User: The target is a bacterial methyltransferase type 11 domain-containing protein: MREAIVDYVKWALEHFSYEEPILDTCAGWEPNYYQPLFPGKRYIKQDMQEFDPPCIDILCDITDMKPVSDKSIGLVLNLESLEHIPYPQKAIDEIYRVLKPEGLLILTTVMHFKIHHAPKDYWRFTPEGIELLLRRFKILDCSLEGDLKRPKGIWVIAQKTSQPEEWGKLPVLRVVKSDDRFSEKMKRRMKRIIPKKNKK

The starting binder is a nanobody: DVQLVESGGGLVQAGGSLGLSCAASGTIFKILGVGWYRQAPGKQREMVATSDSDGNLYYADSAKGRFTISRDNAKNTVYLQMNSLKPEDTAVYYCNYFVIRSDGSFGDYWGQGTQVTVSS

Predicted structure:
Amino acid sequence: MREAIVDYVKWALEHFSYEEPILDTCAGWEPNYYQPLFPGKRYIKQDMQEFDPPCIDILCDITDMKPVSDKSIGLVLNLESLEHIPYPQKAIDEIYRVLKPEGLLILTTVMHFKIHHAPKDYWRFTPEGIELLLRRFKILDCSLEGDLKRPKGIWVIAQKTSQPEEWGKLPVLRVVKSDDRFSEKMKRRMKRIIPKKNKK
Amino acid sequence: DVQLVESGGGLVQAGGSLGLSCAASGTIFKILGVGWYRQAPGKQREMVATSDSDGNLYYADSAKGRFTISRDNAKNTVYLQMNSLKPEDTAVYYCNYFVIRSDGSFGDYWGQGTQVTVSS
């Protein structure tokens, strides 16, 4: 996982309040670099598939998260996953449903990025595409990785608020440093491994 | 479904010790976390000590070095040993189990609370 994404989550936790539990959607395989940012917090990993060794707590489709009750989650993470979800609006609607009042979403996705199959690569979103998907959220931050016109990534913090006049509006966009570094531990693990194609 | 019974609270002099226990009954598929929280009058409930599904232990700064969380999996019981107690530790102490239920959903269970009072 890219260190820039971990740094964005760290930054978000320093600047915005959240409640437990945390739902890490499309959590993927080990190692999970995000759970250590929440020491002692109630943390749930979701994915539609299990991995080896097993590491998923709730096995379900993000577009239909039946095991997760309405208004039960304080913070949702959806990191580097949205482009691989065949029905992204359904996923966002489910995230909205499960969030508590005033709950937070931290979402990252790619825009100016090479095609990658993990297992499928469906979408590239512009900032306005993200704005449309998040039309029921107050968008607290929208960061463009590297470049205003050709951002590598689009990183967003959004909140489920009770004030519709605040919803669905991009804030002033921030351009942030592009960083392709991986941790030394992750670099060693990734020498021969791109994430395996998932079989359904 | 899951019921929690706390015990071990009471009145103790500053510098003293107390042991709390919390026994869980009912059906649990998987424990994601267990722990102890406390609430003093007029304050928000705060974490004191927790254990995650991997067995990592976490302590609030105010408890570190004085309190020890432990588990007895055979009895489905979690303990909090509190040493070197201070008047500031006076609160209602709650145990928490955070679990996956047999139907795949998660559950967040709280005990009724046990009063700990530390006199100066």
């Amino acid at each position: 996982m890219r260190e820039a994404i971990v740094d964005y989550v760290k930054w978000a936790l320093e600047h915005f309040s959240y409640e437990e539990p945390i739902l890490d959607t499309c959590a993927g395989w080990e190692p999970n670099y995000y759970q250590p940012l929440f020491p002692g917090k109630r943390y749930i990993k979701q994915d539609m598939q299990e991995f080896d060794p097993p590491c998923i707590d709730i096995l379900c489709d993000i577009t239909d998260m039946k095991p997760v009750s309405d208004k039960s989650i304080g913070l949702v993470l959806n990191l580097e996953s949205l482009e691989h979800i065949p029905y992204p609006q359904k996923a966002i609607d489910e995230i909205y449903r499960v969030l508590k009042p005033e709950g937070l979403l931290i979402l990252t996705t790619v825009m100016h990025f090479k095609i990658h199959h993990a297992p499928k690569d469906y979408w590239r979103f512009t900032p306005e595409g993200i704005e449309l998907l998040l039309r029921r959220f107050k968008i607290l931050d929208c960061s463009l990785e590297g470049d205003l016109k050709r951002p590598k990534g689009i990183w967003v913090i959004a909140q489920k608020t009770s004030q519709p006049e605040e919803w669905g509006k991009l804030p002033v966009l921030r351009v942030v440093k592009s960083d392709d570094r991986f941790s030394e531990k992750m670099k060693r693990r990734m020498k021969r491994i791109i994430p395996k194609k998932n079989k359904k | 479904d899951v019921q929690l019974v706390e015990s071990g609270g009471g009145l103790v002099q500053a510098g003293g010790s107390l042991g709390l226990s919390c026994a869980a009954s009912g059906t649990i598929f998987k424990i994601l976390g267990v722990g102890w929280y406390r609430q003093a009058p007029g304050k928000q409930r705060e974490m004191v000590a927790t254990s995650d599904s991997d067995g990592n232990l976490y302590y609030a700064d105010s408890a570190k070095g004085r309190f020890t969380i432990s588990r007895d999996n055979a009895k489905n019981t979690v303990y909090l040993q509190m040493n070197s107690l201070k008047p500031e530790d006076t609160a209602v102490y709650y145990c928490n189990y955070f679990v996956i239920r047999s139907d795949g959903s998660f559950g967040d269970y709280w005990g009724q609370g046990t009063q700990v009072t530390v006199s100066s």

How does it sit?

Reply: Every structure and outcome here comes from computation, with no binding measured. Numbering runs sequentially along each chain, not by an antibody scheme.

The binder's CDR3 supplies most contacts. Its F98 rests on target P21, R42 and I44, and its F106 on target P21, I44, S72 and I73. Binder I100 meets target I58, S105 meets target P67, and D108 forms a salt bridge with target R42. In CDR1, K30 pairs with target D57, which L32 also touches. In CDR2, Y58 lies against target P39 and G40.

Changes are always to the binder, and each variant is compared with the template, the best design so far.

User: Is K30->S + I100->V + G104->E neutral for binding?

Reply: No, it is predicted to be very detrimental, and the nanobody docks differently. Serine gives up the salt bridge to target D57 and only grazes V172 and R174. Valine leaves target I58 for F182, and glutamate finds no stable partner where glycine brushed target I58 and P67. Any of the three could have unsettled the pose.

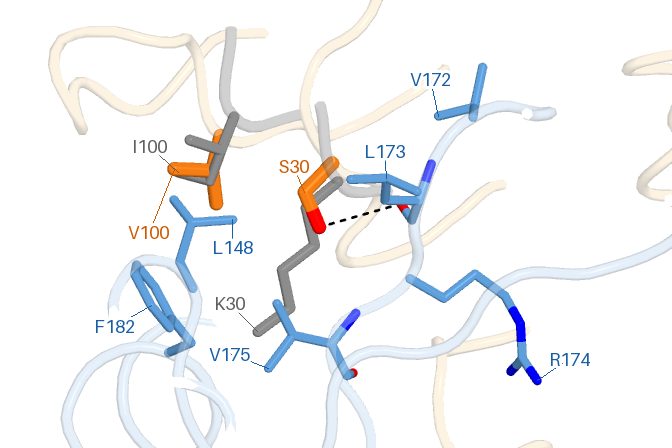
K30->S + I100->V near target V172, R174 and F182, with the old binder laid onto the new pose, old side chains gray, new ones orange and target residues blue. Here and below, any dashes link polar atoms that lie close in one sampled model; the discussion ignores those that don't recur across predictions.

User: Does L32->I + D108->P strengthen or weaken the complex?

Reply: It weakens the modelled complex greatly, leaving no reliable pose. Leucine lay against target D57, and aspartate paired with target R42. Proline removes that charge and constrains the CDR3 backbone, a plausible but unisolated cause.

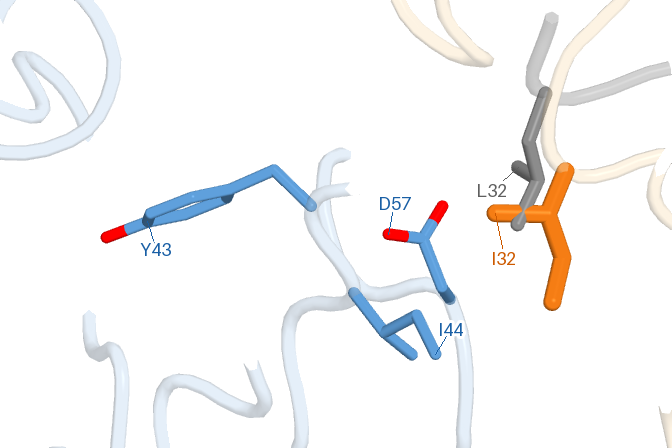
L32->I beside target Y43, I44 and D57.

User: Tell me whether F98->H + F106->I gains or loses affinity.

Reply: It loses predicted affinity. Histidine keeps target R42 and I44 but lets go of P21. Isoleucine keeps target I44, trading P21, S72 and I73 for I58 and V68. A polar ring or a side chain branched near the backbone may suit this largely nonpolar patch less well.

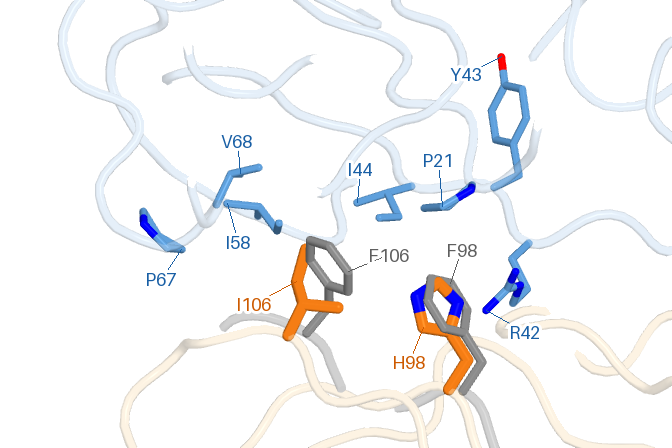
F98->H + F106->I among target P21, R42, I44, I58 and V68.

User: Is F98->D + G104->M worse at binding than the template?

Reply: Yes, much worse by prediction, with no dependable placement. The ring that covered target P21, R42 and I44 becomes a short acid, probably costly beside nonpolar residues despite the nearby arginine. Methionine's share, at a position that only skimmed target I58 and P67, is unknown.

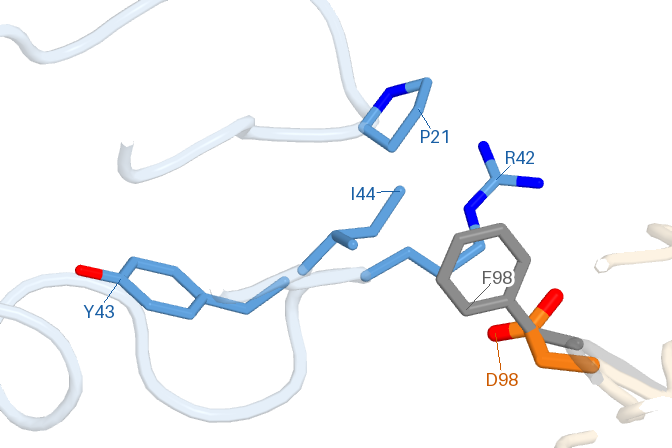
F98->D near target P21, R42 and I44, with the variant laid onto the earlier design's pose.

User: Does T50->L + D108->N leave binding as it is?

Reply: No, the expected loss is large, and the pose becomes uncertain. Asparagine has roughly aspartate's shape but lacks the charge that paired with target R42. Leucine also adds bulk in CDR2 where threonine lightly touched target G40, so either could be responsible.

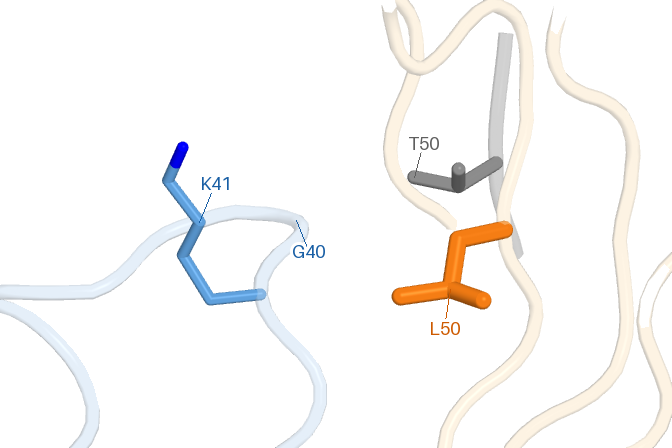
T50->L beside target G40 and K41.

User: Is the complex stronger or weaker with G33->L + G104->F?

Reply: Stronger, in the prediction, so this becomes the template. In CDR1, glycine had no lasting contact, whereas leucine settles against target G40, K41 and R42. Phenylalanine only brushes target I58 and P67, as glycine did. The added packing points to position 33, although neither change appears alone.

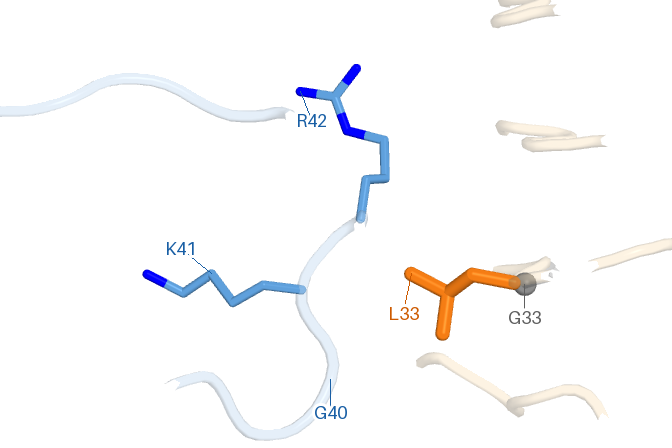
G33->L against target G40, K41 and R42.

User: Does L33->T + S105->K gain or lose affinity?

Reply: It loses a great deal of computed affinity. The smaller threonine only skims target K41, R42 and Y43, and lysine loosens serine's contact with target P67. Binder K30 and D54 gain contacts, but binder T50 loses a hydrogen bond to the backbone of target G40, and F106 and D108 lose some packing. The interface seems to shift, and either change could drive that.

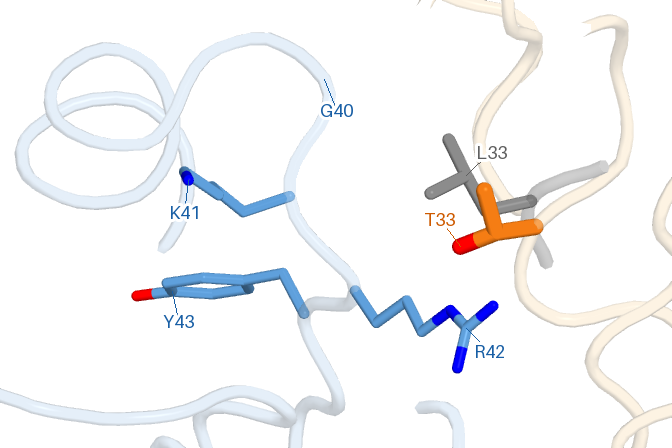
L33->T beside target G40, K41, R42 and Y43.

User: Does F98->E + F104->M bind worse than the template?

Reply: Yes, it is predicted to be far worse, with no trustworthy pose. An acid again replaces the ring lying on target P21, R42, Y43 and I44, suggesting this spot needs nonpolar cover. Both acidic variants also carry M104, however, so the causes stay entangled.

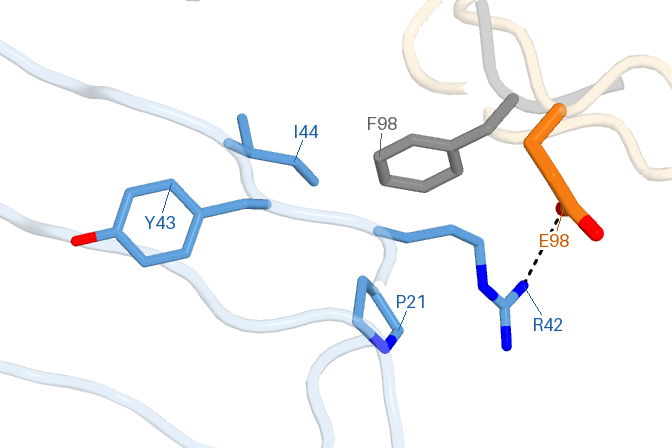
F98->E near target P21, R42, Y43 and I44.

User: Is L32->I + S53->K + N56->S neutral?

Reply: Yes, about neutral in the prediction, and the template stays. Isoleucine leaves target D57 and grazes Y43. In CDR2, lysine reaches target D57 for a salt bridge that serine never made, but also approaches the positive target K45. Position 56 stays out of contact. Binder F106 gains a backbone hydrogen bond with target P67, while I100 slips off target D57, so gains and losses may cancel. Tolerance of I32 here also casts suspicion on P108 in the earlier pairing.

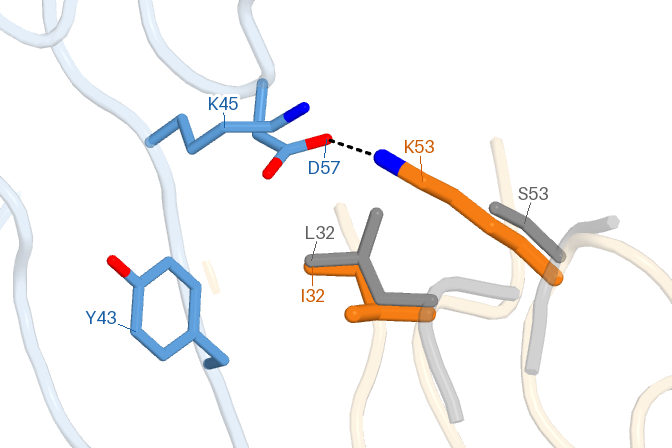
L32->I + S53->K near target Y43, K45 and D57.

User: Does L32->F + Y58->H strengthen or weaken the complex?

Reply: It weakens it sharply in the model, and no convincing pose emerges. A bulky ring replaces the leucine at target D57, and a smaller ring replaces the tyrosine covering target P39 and G40. Crowding at one site or lost cover at the other could explain it.

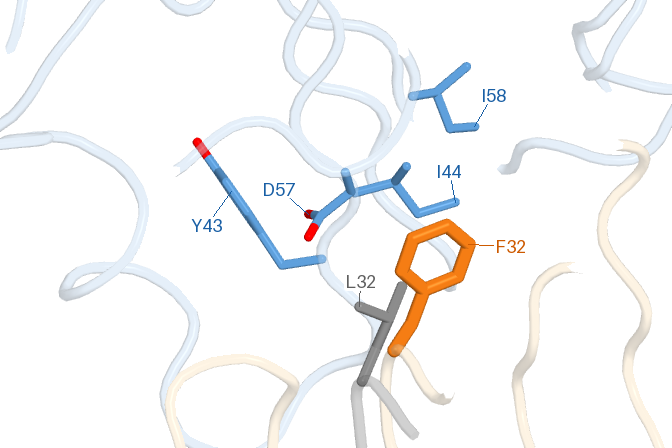
L32->F near target Y43, I44, D57 and I58.

User: Tell me which way affinity moves with F98->L + F106->Y.

Reply: Neither way; predicted affinity is about the same, so the template is kept. Leucine holds target R42 and I44 while releasing P21 and Y43. Tyrosine retains packing on target I44, I58, V68 and I73, and adds hydrogen bonds to S72 and the backbone of P67. Binder L33 loses target G40. The pair shows that position 98 need not be aromatic.

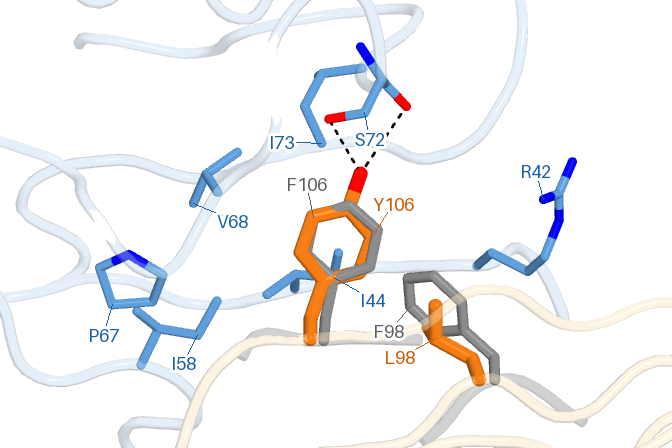
F98->L + F106->Y among target R42, I44, I58, P67, S72 and I73.

User: Is L32->F + I100->V + F106->Y worse than the template?

Reply: Yes, modelled binding is far worse. Phenylalanine still touches target D57, and tyrosine keeps most of the old packing and hydrogen bonds to target S72. The shorter valine, however, loses isoleucine's hold on target D57 and I58. That is the clearest loss, though F32 has also appeared in a poor variant before.

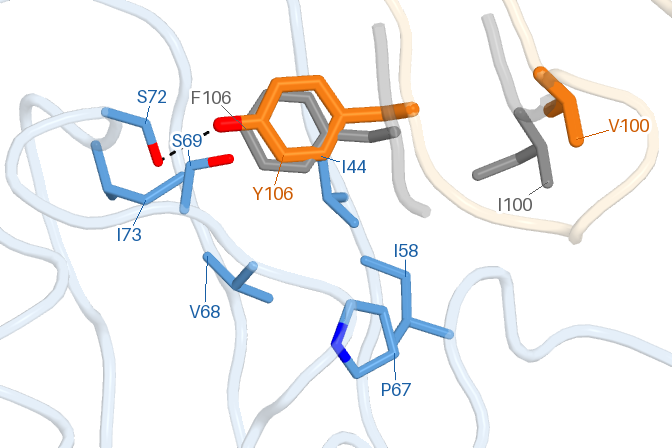
I100->V + F106->Y near target I44, I58, V68, S72 and I73.

User: Is L32->N + F98->V a neutral pair?

Reply: No, it is computed to be highly detrimental, without a settled pose. Asparagine puts a polar group where leucine met target D57. Valine is nonpolar, but may be too short to cover target R42 and I44 as phenylalanine and leucine do.

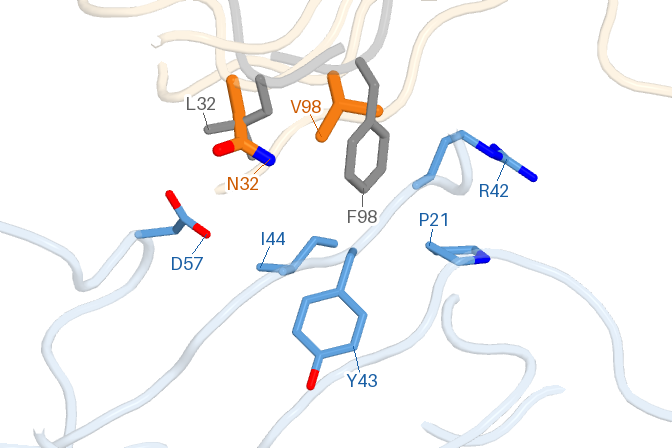
L32->N + F98->V near target P21, R42, I44 and D57.

User: Does L33->T + S53->K + L57->I strengthen or weaken the complex?

Reply: It strengthens the predicted complex and becomes the template. The contacts don't explain why. Threonine only grazes target K41 and R42, where leucine packed, lysine sits near the like charge of target K45, and binder position 57 touches nothing before or after. Since T33 is acceptable here, K105 looks the likelier problem in their earlier pairing.

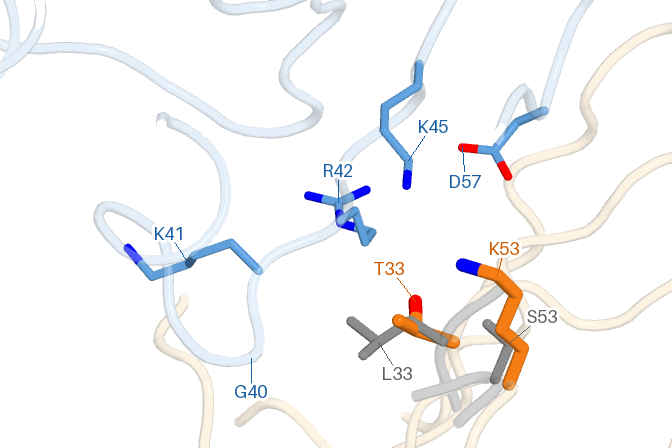
L33->T + S53->K near target K41, R42, K45 and D57.

User: Does F98->L + F106->L gain or lose affinity?

Reply: It gains predicted affinity, and both changes enter the template. L98 keeps target R42 and I44, releasing P21 and Y43. L106 keeps target I44, I58 and the backbone hydrogen bond with P67, releasing V68, S72 and I73. Binder T33 now packs against target R42, and K53 pairs with target D57. Binder Y37 loses target E20, and D108 loses packing on target R42 but keeps its salt bridge. The smaller side chains may let neighboring loops seat better.

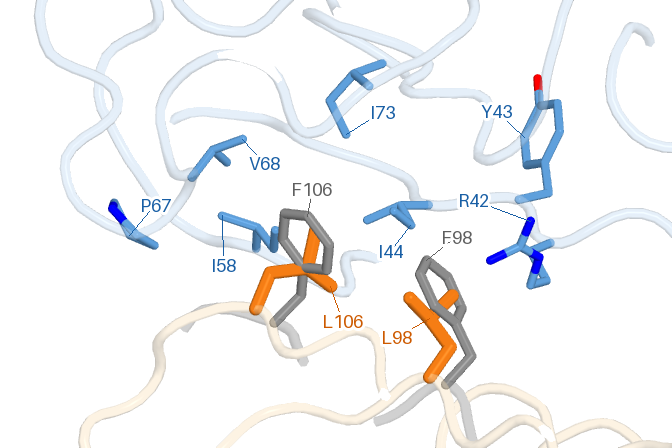
F98->L + F106->L among target R42, I44, I58 and P67.

User: Is I100->R + D108->S worse at binding than the template?

Reply: Yes, it is expected to be much worse, and its placement is unreliable. Arginine brings a charge to where isoleucine met the nonpolar target I58, and serine cannot form the salt bridge with target R42. Either could be costly.

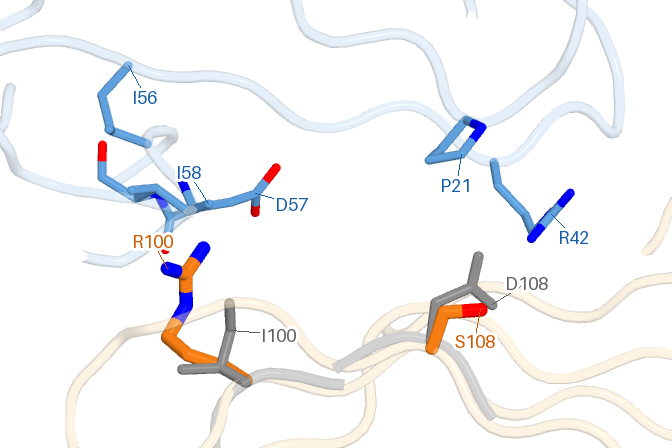
I100->R + D108->S near target R42, D57 and I58, with the variant laid onto the earlier design's pose.

User: Which design comes out best?

Reply: The one carrying G33->T + S53->K + L57->I + F98->L + G104->F + F106->L. It has a confidently modelled interface and far better predicted binding than the start.

Its sequence is: DVQLVESGGGLVQAGGSLGLSCAASGTIFKILTVGWYRQAPGKQREMVATSDKDGNIYYADSAKGRFTISRDNAKNTVYLQMNSLKPEDTAVYYCNYLVIRSDFSLGDYWGQGTQVTVSS

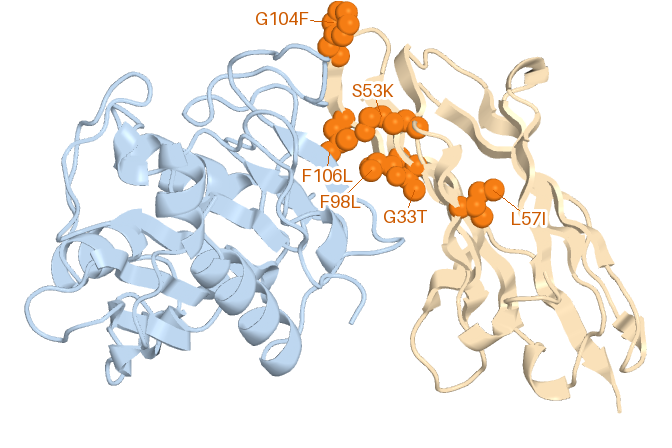
The whole final complex, with the target pale blue, the binder pale orange and side chains that differ from the start as orange spheres.

User: What does this target want from a binder?

Reply: The predictions favor nonpolar cover over target I44 and I58, flanked by salt bridges. Binder positions 98, 100 and 106 supply the cover, best as leucine, isoleucine and leucine, though phenylalanine also serves at 98 and 106. An acid at binder 108 pairs with target R42, against which T33 and framework W110 also pack. Target D57 takes a lysine, finally K53, with binder L32 alongside. At the edges, binder Y58 covers target P39 and G40, T50 hydrogen bonds to the G40 backbone, and the small S105 rests on target P67.

The predictions disfavor losing the acid at binder 108, acids, histidine or valine at 98, valine or arginine at 100, phenylalanine or asparagine at 32, and lysine at 105. All of these came with other changes, so the recurring patterns at 98, 100 and 108 deserve the most weight.